Shaping a nanobody interface against a DUF4279 domain-containing protein

The site considered here, on a DUF4279 domain-containing protein from Actinomycetes, poses a problem of mixed chemistry. Its strands display nonpolar side chains beside charged ones, so a binder must cover the former without depriving the latter of water or a polar partner. Nothing here is measured in the laboratory: structures and outcomes alike are computed predictions.

The target sequence is: MRTAATFRLHGPPAEVTRRLGVRPSTATDSLWCLTSPPSDSELAVHLTRLLDVLEPHRAALWELAEAGHPADWFCLVASHATEHAVELDRRLLGRLLTLPGELLLDVCGDERD

The starting nanobody, numbered sequentially along its chain, is: QVQLQESGGGLVQAGGSLRLSCAASGSTSGIEAMGWYRQAPGKQRELVAVILDGFTAYADSVKGRFTISRDNAKNTVYLQMDSLRPEDTAVYYCNAAQALGRIRRYWGQGTQVTVSS

Computed backbone of the complex, before any changes:
């Protein structure tokens, strides 16, 4: 099972970078993205890495989100198997709740699970 | 809102190569993951490869033979298929996940790849 996670802020990337004080890993014209480095890790590891970077900027993240720059956590879960488990414990979920953004899971695998 | 157009399929002898392309057009903002699935006659559609930013994942049956890559500026994903086998014969589908407040998934119409022995 391969996983990845990207925290995204919607808005002009240069403005987001300036207001947040964090450079993105990638950007489009309208999207500021911070991606956990690729690895064969569980999804929780990627989310923890992103939280470690982003939690110090919690106030700025909420100010941006409330000022019309919505956030989300785009997660990729790719598995060759038709069945797989993704585990996110209560402590991790609690940390995620302190930052803006919906958790979006893109689960890719063989059809019929 | 998003249209996916595959190209590059065809007939090839075993051991040969093909390169598939898939261009996304329309309202492409928020496309994150792109990938390739395939479906052989009488079988379920299976994941072949997926790419998100620089991260890639492959089905075990194609590792070392297939390479997915992406040109983000063009919203185009490629599948380089080397050392093709008759078992790779299938319709190959492009797929994209768009995340704009929610995830929407789009599919191409497919391109046939036929590998003869």
């Amino acid at each position: 099972m391969r996983t990845a996670a990207t925290f995204r802020l919607h808005g002009p990337p240069a403005e987001v970078t300036r207001r947040l004080g964090v450079r993105p890993s990638t950007a489009t014209d309208s999207l500021w993205c911070l991606t956990s480095p690729p690895s064969d890790s569980e999804l929780a590891v990627h989310l923890t890495r992103l939280l470690d970077v982003l939690e110090p900027h919690r106030a700025a993240l909420w100010e941006l989100a409330e000022a019309g720059h919505p956030a989300d956590w785009f997660c990729l879960v790719a598995s060759h198997a038709t069945e797989h488990a993704v585990e996110l414990d209560r402590r991790l979920l609690g940390r995620l709740l302190t930052l803006p953004g919906e958790l979006l899971l893109d689960v890719c695998g063989d059809e019929r699970d | 809102q998003v249209q996916l157009q595959e190209s590059g399929g065809g007939l090839v002898q075993a051991g040969g190569s093909l390169r598939l392309s898939c261009a996304a057009s329309g309202s492409t903002s928020g496309i994150e993951a792109m990938g390739w699935y395939r479906q052989a006659p009488g079988k379920q559609r299976e994941l072949v490869a997926v790419i998100l930013d620089g991260f890639t994942a492959y089905a075990d049956s194609v590792k070392g033979r297939f390479t997915i890559s992406r040109d983000n500026a063009k919203n185009t994903v490629y599948l380089q298929m080397d050392s093709l086998r008759p078992e790779d014969t299938a319709v190959y589908y492009c797929n994209a996940a768009q995340a704009l407040g929610r995830i929407r998934r789009y599919w191409g119409q497919g391109t046939q790849v036929t590998v003869s022995s």

Initially, binder residues Glu32, Ala33, Leu52, Ala99 and Ile103 gather around target Phe74, while binder Val50, Leu52 and Phe55 cover target Leu76. Salt bridges join binder Glu32, Arg105 and Arg45 to target Arg8, Asp106 and Glu111, respectively. Each design derives from the current lead, the best so far, beginning with this sequence.

The Thr56Glu/Ala97Tyr variant is predicted to be a far weaker binder than the current lead. Binder Thr56 in CDR2 only grazes target Arg2, as Ala97 in CDR3 does target Phe74 and Asp106. The variant cannot be placed reliably. Tyrosine may be too bulky here, but neither change is tested alone.

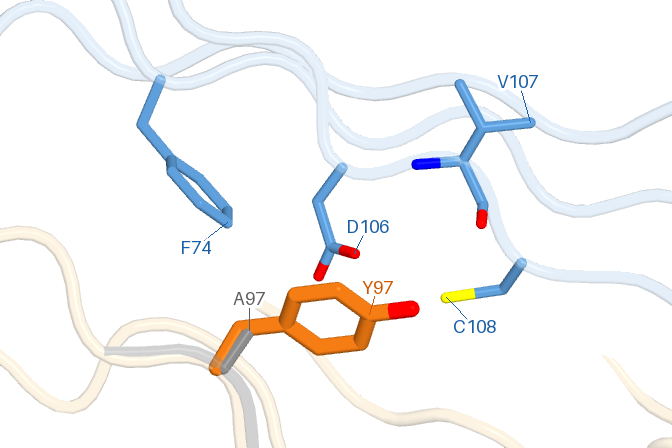
Ala97Tyr is overlaid on the earlier pose near target Phe74 and Asp106, with the old side chain gray, the new one orange and target residues blue. These views use one predicted model apiece and draw its polar contacts as dashes; a bond that most other predictions lack is treated as absent in the text.

In the Ala97Thr variant, predicted recognition of the target is about equal to that of the current lead. Threonine rests against target Phe74 and Asp106 and hydrogen-bonds to the latter. Binder Asp53 meanwhile loses its hydrogen bond to target Thr35, perhaps offsetting the gain. The change is not kept.

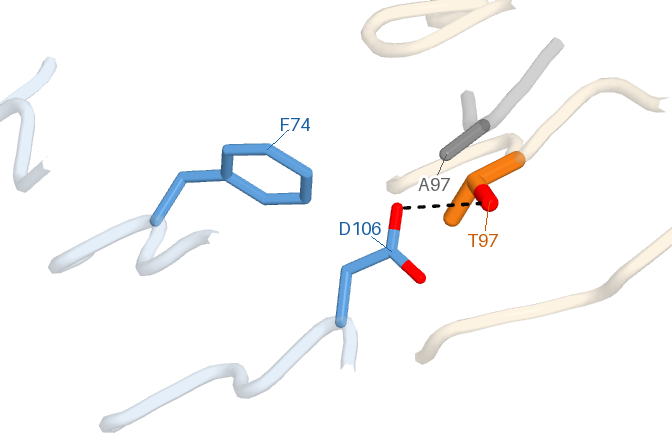
Ala97Thr is shown with target Phe74 and Asp106.

In terms of predicted binding, Ala33Val/Asp53Glu/Ala57Ile is an improvement and becomes the current lead. Val33 in CDR1 stays against target Phe74. In CDR2, the longer Glu53 hydrogen-bonds to target Thr26 as well as Thr35, and Ile57 meets target Pro38 as well as Arg2. Binder Phe55 trades target Arg2 and Leu76 for Pro37, and binder Leu52 leaves target Phe74. Greater reach plausibly helps, although no single change can be credited.

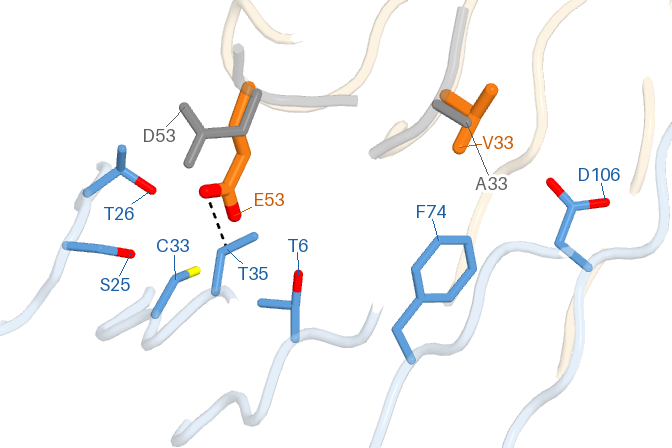
Asp53Glu and Ala33Val are shown with target Thr26, Thr35 and Phe74.

Gly30Lys/Glu53Trp/Ile103Val registers as making little difference to predicted affinity, and the current lead stands. Lys30 in CDR1 gains a hydrogen bond to target His10. Binder Trp53 exchanges the glutamate's hydrogen bonds for packing against target Thr26, Thr28, Leu31 and Cys33, while the shorter Val103 in CDR3 loses target Leu104 and Leu105. Gains and losses may cancel.

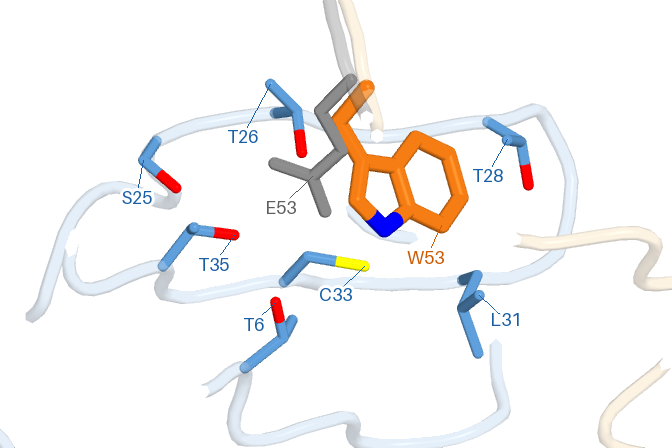
Glu53Trp is shown with target Thr26, Thr28, Leu31 and Cys33.

Should Ala99Gln be made, recognition is expected to deteriorate sharply, so alanine stays. This CDR3 residue lies against target Phe74 and hydrogen-bonds through its backbone to target Arg8. With glutamine, no dependable arrangement emerges, suggesting that such a close backbone approach leaves little room for a long side chain.

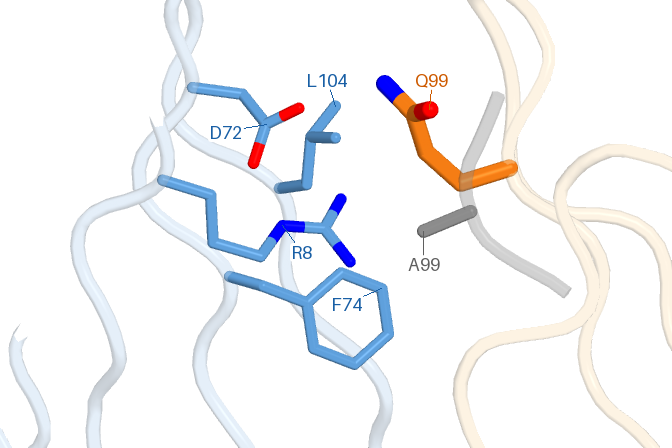
Ala99Gln is shown with target Arg8, Asp72, Phe74 and Leu104.

The Leu52Ile/Ala97Gly form is predicted to grip the target less tightly than the current lead and is set aside. In CDR2, isoleucine contacts target Phe74 where leucine contacts Leu76. Glycine, like alanine, merely brushes target Asp106. Either poorer coverage of Leu76 or a more flexible CDR3 could be responsible.

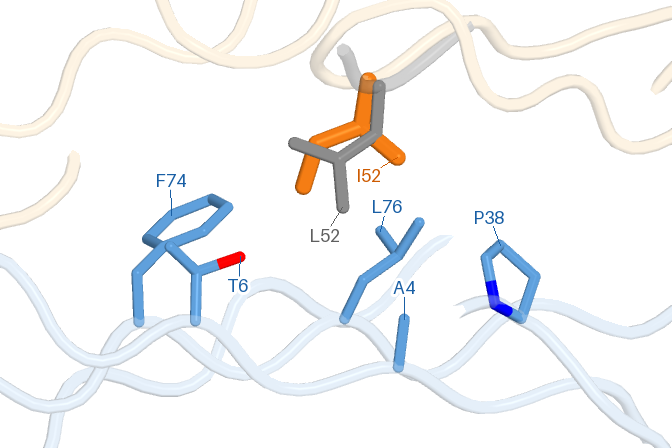
Leu52Ile is shown with target Phe74 and Leu76.

Built from the same lead, Val33Ala/Gly54Ser is computed to be the weaker binder. The restored alanine no longer reaches target Phe74, and binder position 54 in CDR2 has no lasting contact in either form. Among other shifts, binder Leu52 regains Phe74, but binder Glu53 loses its hydrogen bond to target Thr35. Valine's bulk may matter, though replacing glycine could also distort CDR2.

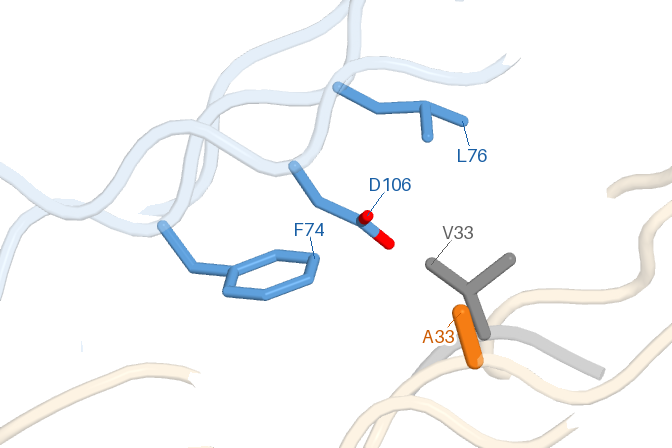
Val33Ala is shown with target Phe74, Leu76 and Asp106.

In the Phe55Tyr/Ala99Glu/Arg105His variant, modelled recognition is far poorer than in the current lead. No trustworthy complex remains to compare with the lead's contacts: phenylalanine on target Pro37 and Pro38, alanine on target Phe74, and the CDR3 arginine paired with target Asp106. Glutamate may crowd the interface as glutamine seems to, and a mostly neutral histidine is ill suited to a salt bridge.

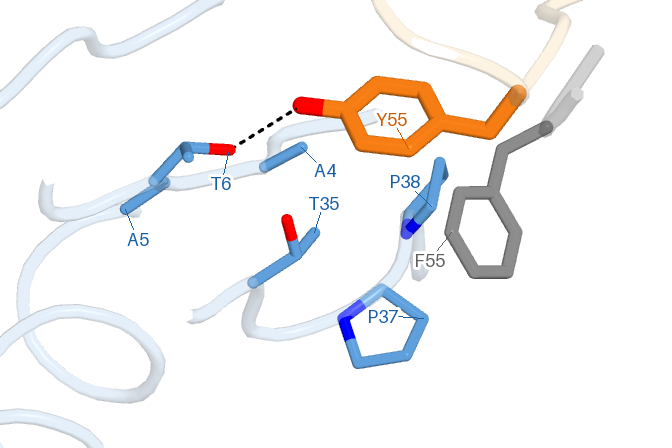
Phe55Tyr is shown with target Thr35, Pro37 and Pro38.

For predicted binding, Glu32Asp/Arg102Ile is a large step backward from the current lead. Glu32 in CDR1 pairs with target Arg8 and lies against Phe74, whereas Arg102 in CDR3 only skims target Leu104. The variant has no reliable placement. Aspartate keeps the charge but may lack the reach, although the arginine's replacement could also contribute.

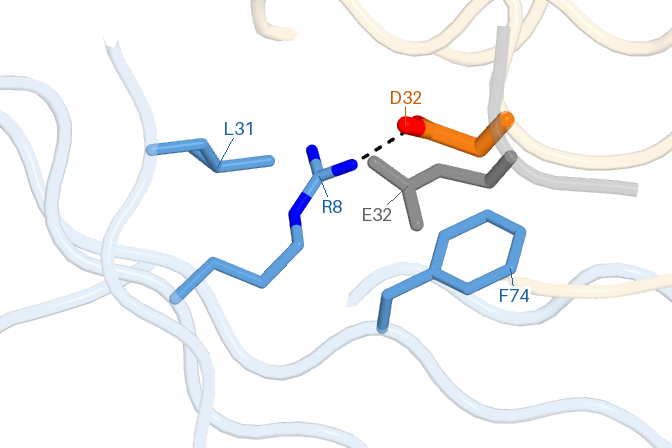
Glu32Asp is shown with target Arg8, Leu31 and Phe74.

Gly30Ser/Ile103Gly/Arg105His is flagged for a large predicted loss of affinity and is discarded. Binder Gly30 scarcely meets target Arg8, but binder Ile103 spans target Phe74 and the strand from Leu104 to Asp106, beside the arginine's salt bridge. The variant's position is uncertain, plausibly because nonpolar cover and a charge pair are removed together.

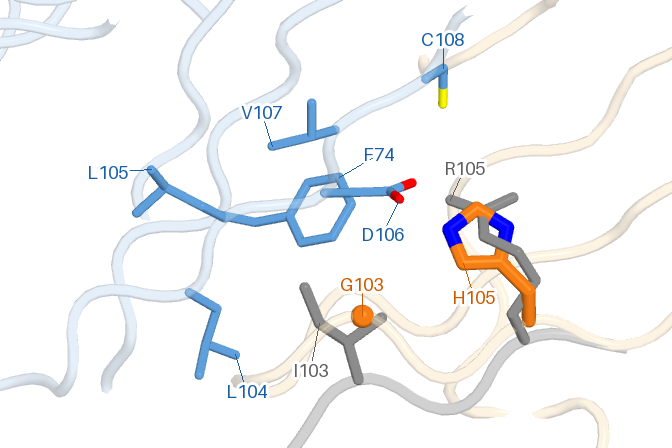
Ile103Gly and Arg105His are overlaid on the earlier pose near target Phe74, Leu104 and Asp106.

If Glu53Ala/Phe55Leu/Ile103Leu is introduced, recognition is expected to decline, so the current lead is retained. Alanine cannot make the glutamate's hydrogen bonds to target Thr26 and Thr35. Binder Leu55 keeps target Pro38 but exchanges Pro37 for Thr35, and binder Leu103 loses target Leu104 and Leu105. Similar losses are tolerated in the Trp53 design, perhaps because its added contacts compensate.

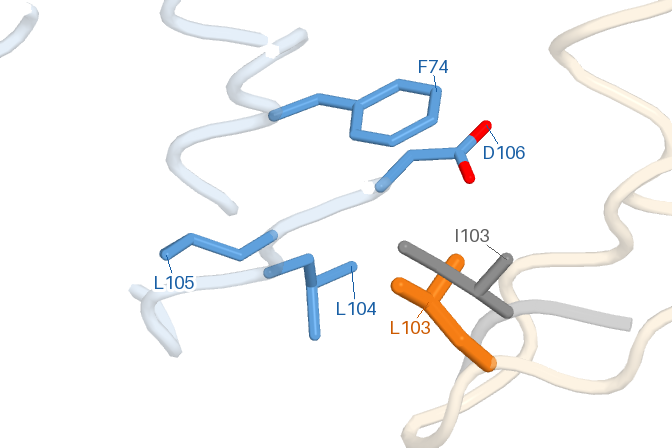
Ile103Leu is shown with target Phe74, Leu104, Leu105 and Asp106.

The Glu32Met form is predicted to grip the target more tightly and becomes the current lead. Methionine gives up the salt bridge to target Arg8, yet still lies against Arg8 and Phe74 and also reaches target Thr6. This isolated change suggests that length and packing matter more here than charge, since a flexible nonpolar chain can cover an aromatic ring without the cost of dehydrating a carboxylate.

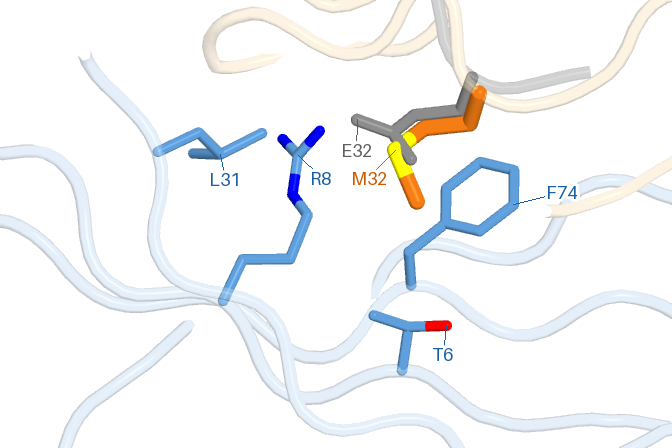
Glu32Met is shown with target Thr6, Arg8 and Phe74.

The Phe55Ile/Leu100Tyr variant, built from this new lead, is modelled as the weaker binder. Isoleucine retains target Pro38 but loses Pro37, while Tyr100 in CDR3 settles against target His10, which leucine hardly reaches. Aromatic rings stack well on prolines, so losing phenylalanine is a plausible cause, though not an isolated one.

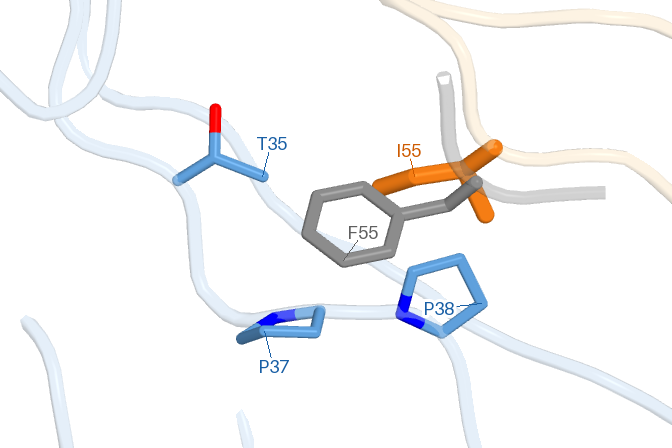
Phe55Ile is shown with target Thr35, Pro37 and Pro38.

In the Tyr58Trp/Ala97Thr variant, predicted recognition is improved, and both changes pass into the current lead. Threonine again contacts target Phe74 and hydrogen-bonds to Asp106, and binder Ile57 now reaches target Leu76. Position 58 in CDR2 has no persistent target contact before or after. Because Ala97Thr alone is neutral in the starting design, the gain may depend on the intervening changes or on an indirect effect of tryptophan.

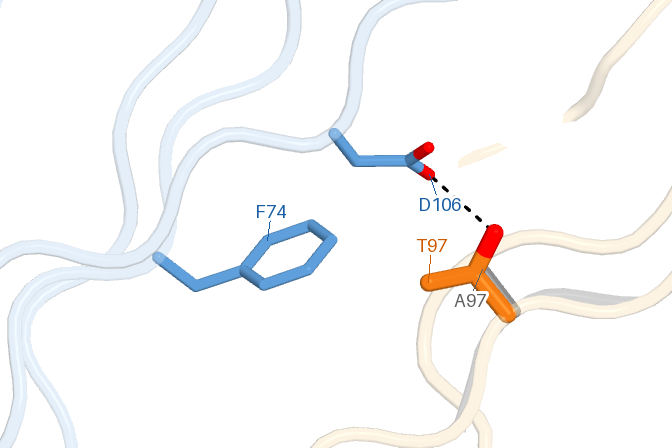
Ala97Thr is shown beside target Phe74 and Asp106.

In terms of computed binding, Ala99Glu/Arg105Asn falls far behind the current lead. The changes replace the alanine beside target Arg8 and Phe74 and remove the positive charge facing target Asp106, and no credible complex results. Crowding at binder position 99 would fit both earlier replacements there, but cannot be separated from the lost charge.

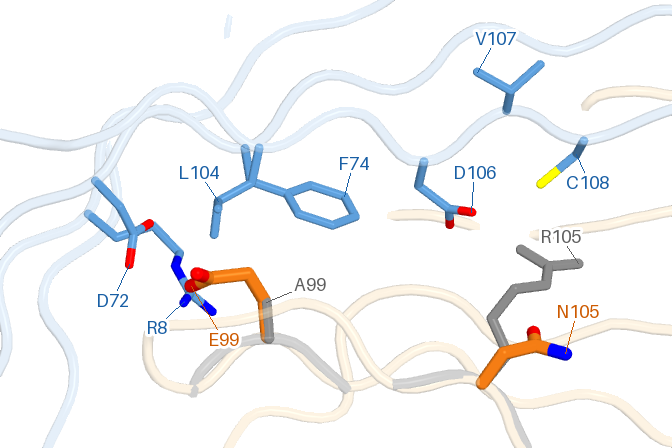
Ala99Glu and Arg105Asn are overlaid on the earlier pose near target Arg8, Phe74 and Asp106.

Leu52Phe registers as roughly neutral for predicted affinity and is not adopted. The ring keeps target Leu76 and adds Ala4, Thr35 and Phe74. However, binder Met32 loses target Thr6, and binder Val33 and Ile57 lose target Leu76. The larger side chain appears to gain contacts at its neighbours' expense.

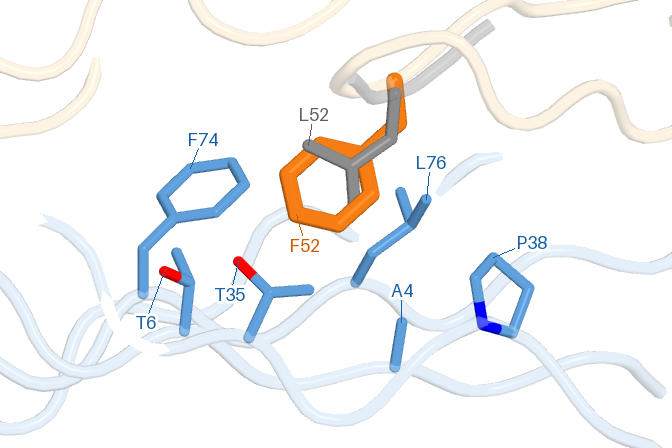
Leu52Phe is shown with target Ala4, Thr35, Phe74 and Leu76.

The best design overall carries Glu32Met/Ala33Val/Asp53Glu/Ala57Ile/Tyr58Trp/Ala97Thr. Its interface is modelled with confidence, and it is predicted to bind far better than the starting nanobody.

Its sequence is: QVQLQESGGGLVQAGGSLRLSCAASGSTSGIMVMGWYRQAPGKQRELVAVILEGFTIWADSVKGRFTISRDNAKNTVYLQMDSLRPEDTAVYYCNATQALGRIRRYWGQGTQVTVSS

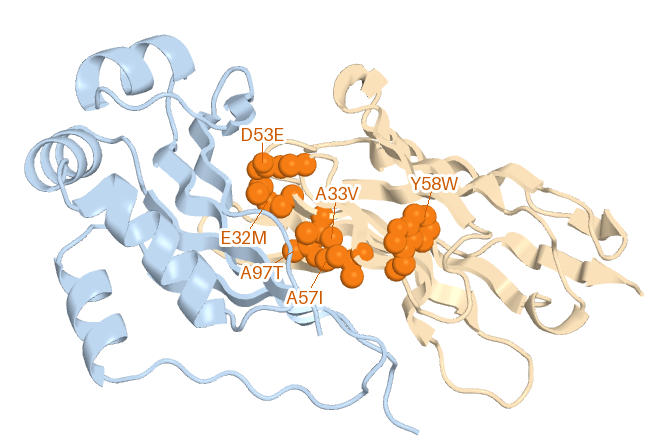
The whole final complex is shown with the target pale blue, the binder pale orange and the side chains that differ from the start as orange spheres.

The predictions favor a binder that surrounds target Phe74 and Leu76 with fitted nonpolar side chains: methionine at 32, valine at 33, leucine at 52, and isoleucine at 57 and 103. Of these, only methionine's advantage is shown by a single change. Binder position 99 is best left as alanine, with its backbone bonded to target Arg8, while threonine at 97 and arginine at 105 offer polar partners to target Asp106. Nearby, binder Phe55 suits target Pro37 and Pro38, and binder Glu53 reaches target Thr26 and Thr35. Framework Arg45 and Leu47 hold target Glu111 and Asp110, although their contribution is untested.

The predictions most clearly disfavor a long side chain at binder position 99. On the less direct evidence of combined changes, they also argue against tyrosine or glycine at 97, aspartate at 32, glycine at 103, and replacing Phe55 or Arg105. Added bulk is not favored for its own sake, as new contacts seem to bring little when they displace existing ones.